# Antibody Fv designs against ribosomal silencing factor RsfS

Target, RsfS from a Rhodospirillaceae bacterium: MSEILRDAALKVLDERKAENISLIDLSSCSALTDTMIVASGGSARQLGALSGYLRDAFSKLGHKGIRIEGLPQGDWVLVDAGDVIIHLFRPEVRNYYQIEEIWDKKESV

Starting Fv, numbered sequentially along each chain: VH: EVQLVESGGGLVQPDGSLRLSCAVSGYSVIRIAVWNWIRQTPGKGLEWVASVYPNGKTKYNPSVKGRITISRDGSKNTFYLQMNSLRAEDTAVYYCAKSDALTPLLGFDVWGQGTLVTVSS VL: DIQLTQSPSSLSASVGDRVTITCRASKSVSIGTINDLNWYQQKPGRAPKLLIYAASNLQSGVPSRFSGSGSGTHFTLTISSLQPEDFATYYCQQDFEWPLTFGQGTKVEIK

All structures and binding effects described here were predicted by computation, not measured in a laboratory.

## Design 1

Lysine in place of heavy-chain Thr103 (CDR-H3), together with serine in place of light-chain Thr33 (CDR-L1), made predicted binding stronger. The threonine at 103 had rested on target Trp76. The longer, positively charged lysine reached target Leu78 and formed a salt bridge with Asp80, plausibly outweighing repulsion from nearby Arg67. The serine kept the hydrogen bonds to target Asp75 but packed on Gln73 instead. The pose also shifted, and this comparison alone could not separate the edits. Both were carried forward in the new incumbent, the best design so far.

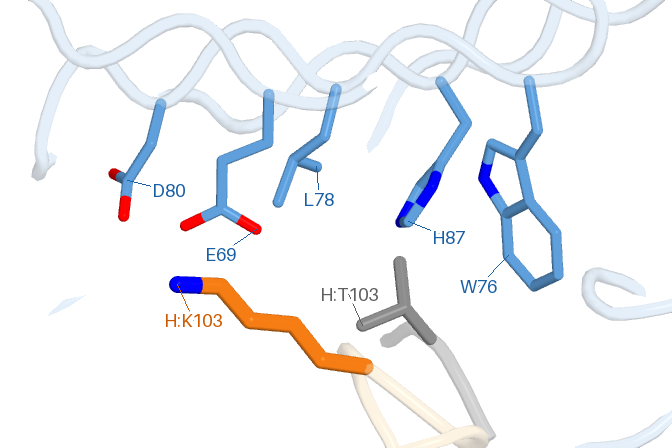
Lysine in place of heavy-chain Thr103, near target Glu69, Leu78 and Asp80, with the old side chain gray, the new one orange and target residues blue. In every panel, a dashed line is a polar contact in that particular model; the text goes by what most predictions agree on, which may be fewer bonds.

## Design 2

Valine in place of heavy-chain Ile30 (CDR-H1) left computed binding essentially unchanged. Both side chains only grazed target Cys29, so there was probably little to lose by shortening this one. The incumbent stayed.

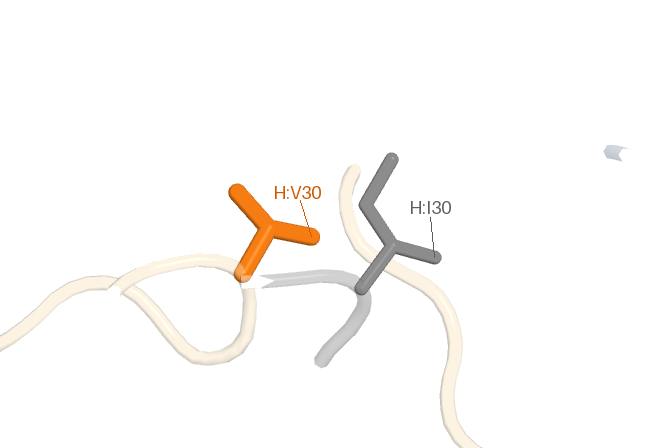
Valine in place of heavy-chain Ile30, with no target residue close enough to draw.

## Design 3

Tryptophan in place of heavy-chain Ile32 (CDR-H1) was predicted to be tolerated, without a gain. The large ring kept isoleucine's contacts with target loop residues Leu26, Cys29 and Ser30, and exchanged Trp103 for Ile102. Heavy-chain Leu102 also lost touch with target Trp103. Extra bulk seemed only to redistribute the packing, and the edit was not kept.

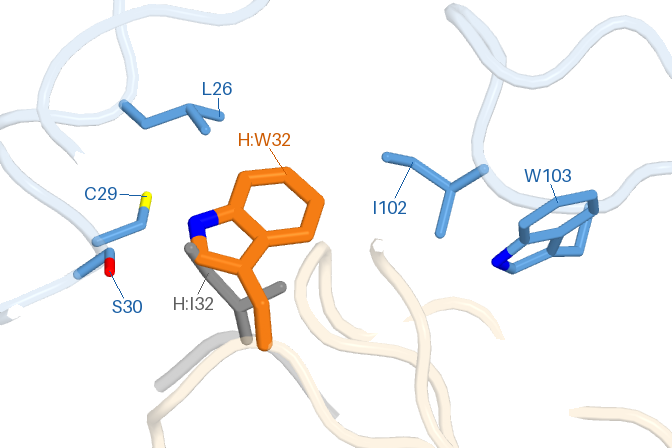
Tryptophan in place of heavy-chain Ile32, among target Leu26, Cys29, Ser30, Ile102 and Trp103.

## Design 4

With lysine in place of light-chain Glu97 (CDR-L3), predicted binding was about the same. Either residue merely brushed target Tyr96, and reversing the charge created no salt bridge. Glutamate was retained.

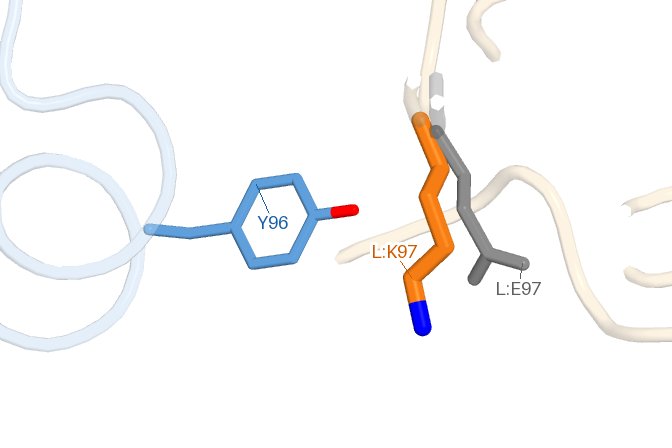
Lysine in place of light-chain Glu97, beside target Tyr96.

## Design 5

Computed binding went down with aspartate in place of heavy-chain Asn55 (CDR-H2). Asparagine had hydrogen-bonded to the backbone of target Glu101 and Ile102 and packed on Ile102, whereas aspartate only lay against Trp103. An amide can donate hydrogen bonds to backbone carbonyls and a carboxylate cannot, which likely explained the loss. The incumbent stood.

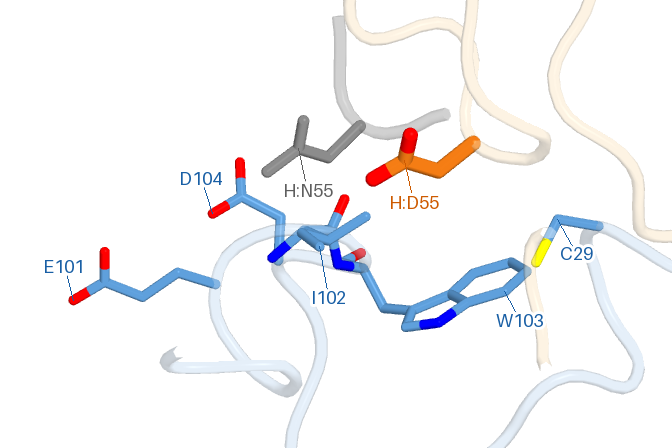
Aspartate in place of heavy-chain Asn55, near target Glu101, Ile102, Trp103 and Asp104.

## Design 6

Phenylalanine in place of heavy-chain Pro54 (CDR-H2), with lysine in place of light-chain Ile34 (CDR-L1), was predicted to be severely damaging. The proline had packed on target Ile102 and Trp103, and the isoleucine on Trp76 and Tyr97. The variant could not be placed reliably on the target, so its contacts were unknown. Crowding by the ring or a charge in a hydrophobic patch could each have been responsible. Both edits were dropped.

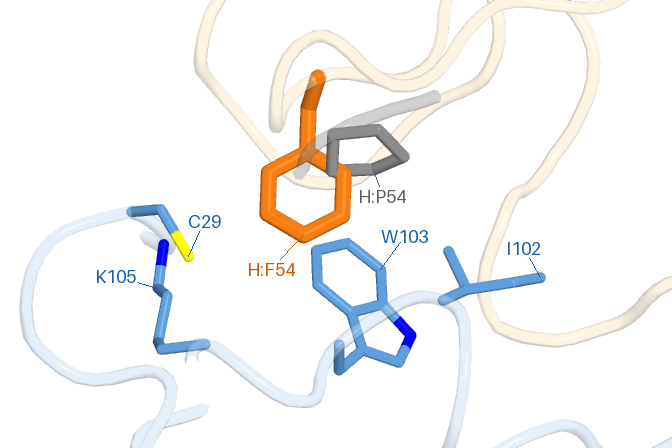
Phenylalanine in place of heavy-chain Pro54, laid onto the incumbent's pose near target Ile102 and Trp103.

## Design 7

Lysine in place of heavy-chain Leu102 (CDR-H3) and aspartate in place of light-chain Ser33 gave a design far inferior by the score. Leucine had packed on target Ile85 and Trp103. The new lysine left Trp103 and paired with target Asp80, while heavy-chain Lys103 lost its own salt bridge there and the pose moved. The aspartate gave up serine's side-chain hydrogen bond to target Asp75 and set a negative charge beside it. Competition between the lysines and repulsion between the aspartates may both have contributed. Neither edit was kept.

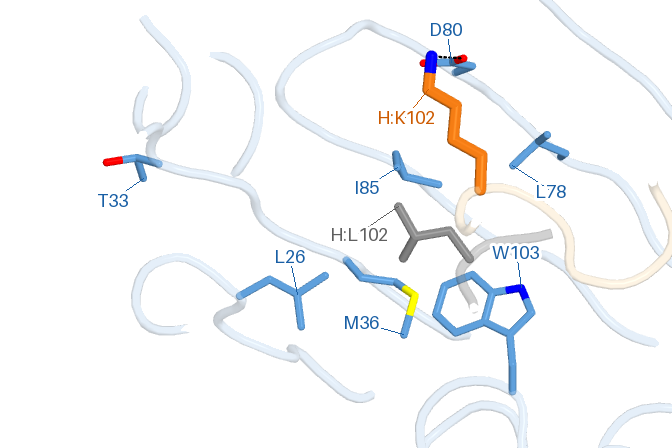
Lysine in place of heavy-chain Leu102, near target Asp80, Ile85 and Trp103.

## Design 8

Restoring threonine in place of light-chain Ser33 made no appreciable difference to predicted binding. Both residues hydrogen-bonded to target Asp75 through backbone and hydroxyl, and threonine added some packing on it. This reversal suggested that heavy-chain Lys103 had supplied the gain in design 1. Serine remained in the incumbent.

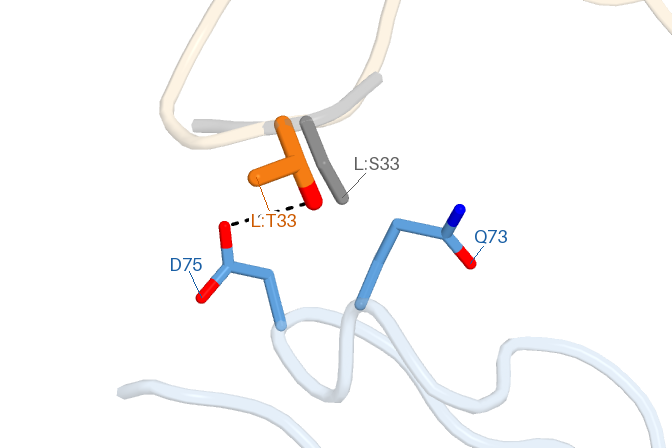
Threonine in place of light-chain Ser33, beside target Gln73 and Asp75.

## Design 9

Alanine in place of heavy-chain Ile32 was predicted to be advantageous. It shed the packing on target Leu26, Cys29 and Ser30, kept Trp103, and gained a backbone-to-backbone hydrogen bond with Cys29. Heavy-chain Asn55 formed a similar bond with target Ile102, and heavy-chain Lys103 now also packed on target Asp80. The small side chain may have let the backbones approach more closely than isoleucine or tryptophan allowed. This design became the incumbent.

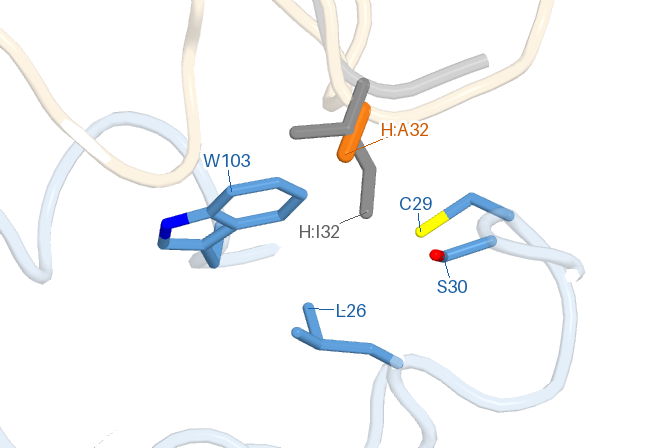
Alanine in place of heavy-chain Ile32, near target Leu26, Cys29, Ser30 and Trp103.

## Design 10

With glycine in place of heavy-chain Arg31 (CDR-H1), computed binding went up sharply. Arginine had packed on target Cys29 and Ser30, while glycine hardly reached Cys29, so the contacts did not explain the gain. Removing a bulky charged group or freeing the backbone may have helped the loop settle. The edit joined the incumbent.

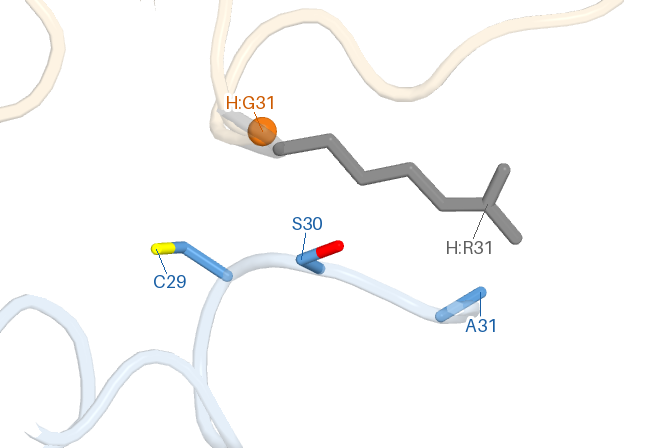
Glycine in place of heavy-chain Arg31, near target Cys29, Ser30 and Ala31.

## Design 11

Leucine in place of heavy-chain Pro54, plus lysine in place of heavy-chain Gly56 (both CDR-H2), made predicted binding much weaker. Leucine kept proline's contact with target Trp103 but traded Ile102 for Cys29. Position 56 had no stable target contact before or after. Between them, heavy-chain Asn55 lost its backbone-to-backbone bond with target Ile102. Proline and glycine often shape tight turns, so either edit might have distorted this one. The pair was discarded.

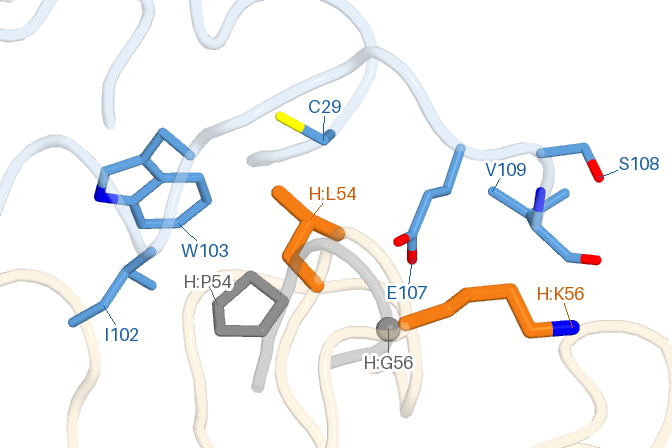
Leucine in place of heavy-chain Pro54 and lysine in place of heavy-chain Gly56, near target Cys29, Ile102 and Trp103.

## Design 12

Methionine in place of heavy-chain Ala101 (CDR-H3) was predicted to be highly damaging. It kept alanine's packing on target Trp103 and added Ile102, while heavy-chain Leu102 gained contact with target Ile85. These additions did not account for the decline, though the longer side chain may have crowded the target helix. Alanine stayed.

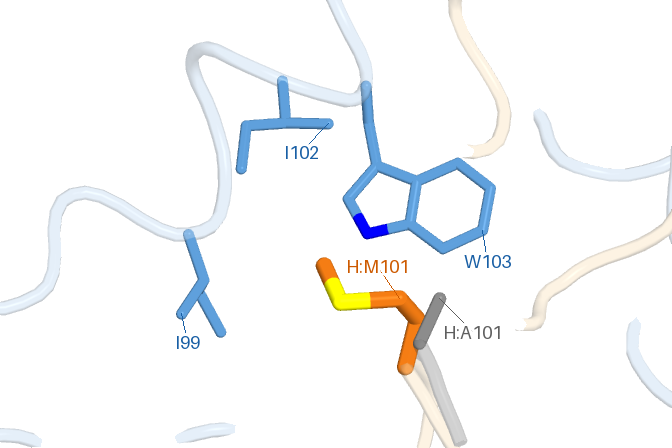
Methionine in place of heavy-chain Ala101, near target Ile99, Ile102 and Trp103.

## Design 13

Alanine in place of light-chain Glu97 was level with the incumbent by the score. Like glutamate and lysine, it scarcely met target Tyr96, suggesting that this side chain mattered little to the interface. It was not adopted.

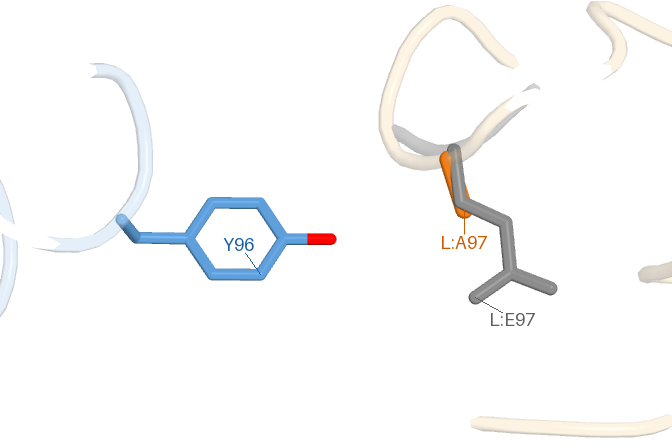
Alanine in place of light-chain Glu97, beside target Tyr96.

## Design 14

Leucine in place of light-chain Ile31 (CDR-L1) was tolerated, with computed binding holding steady. Isoleucine had packed on target Glu92, Tyr96 and Tyr97. Leucine lay on Val93 and Tyr96, and light-chain Asp36 picked up packing on target Tyr97. This helical surface apparently accepted either branched hydrophobic side chain, and the incumbent was retained.

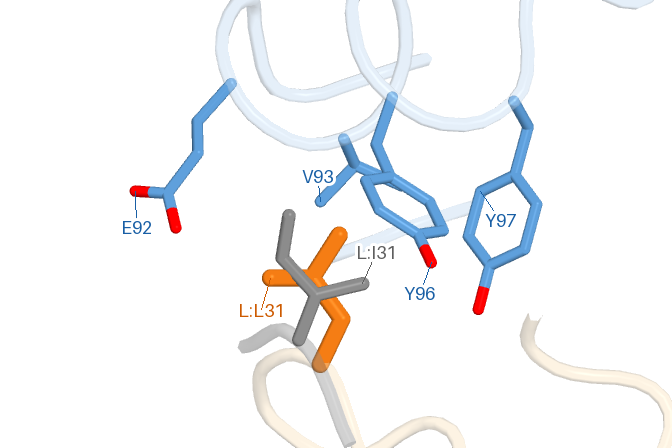
Leucine in place of light-chain Ile31, near target Glu92, Val93, Tyr96 and Tyr97.

## The final design and what the predictions favored

Design 10 was the best overall, with a confidently modelled interface and much stronger predicted binding than the start. It carried heavy-chain Gly31, Ala32 and Lys103, and light-chain Ser33.

Final sequence: VH: EVQLVESGGGLVQPDGSLRLSCAVSGYSVIGAAVWNWIRQTPGKGLEWVASVYPNGKTKYNPSVKGRITISRDGSKNTFYLQMNSLRAEDTAVYYCAKSDALKPLLGFDVWGQGTLVTVSS VL: DIQLTQSPSSLSASVGDRVTITCRASKSVSIGSINDLNWYQQKPGRAPKLLIYAASNLQSGVPSRFSGSGSGTHFTLTISSLQPEDFATYYCQQDFEWPLTFGQGTKVEIK

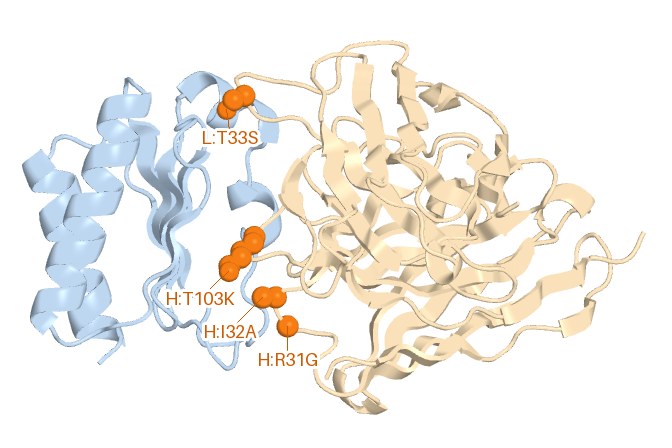
The final complex, with the target pale blue, the binder pale orange and side chains that differ from the start as orange spheres.

Against the target's strands, the predictions favored lysine at heavy-chain 103, which in the final model formed salt bridges with target Glu69 and Asp80 and packed on Leu78 and Ile85. Beside the target's Cys29 loop they favored very small residues at heavy-chain 31 and 32. Around target Ile102 and Trp103 they favored a small alanine at heavy-chain 101 and a hydrogen-bond donor, asparagine, at heavy-chain 55, with heavy-chain Pro54 and Leu102 supplying nonpolar packing.

Target Trp76, Tyr96 and Tyr97 were covered by hydrophobic residues: heavy-chain Pro104 and Leu105, and light-chain Ile31, Ile34 and Phe96. Light-chain Asp36 hydrogen-bonded to target Tyr97, and target Asp75 was served equally by serine or threonine at light-chain 33. Heavy-chain 30 and light-chain 97 were indifferent to the edits tried.

The predictions argued against a negative charge at heavy-chain 55 and a long side chain at heavy-chain 101. Less certainly, because those edits came in pairs, they also disfavored replacing heavy-chain Pro54 or Gly56, placing lysine at heavy-chain 102 or light-chain 34, and setting an acid against target Asp75.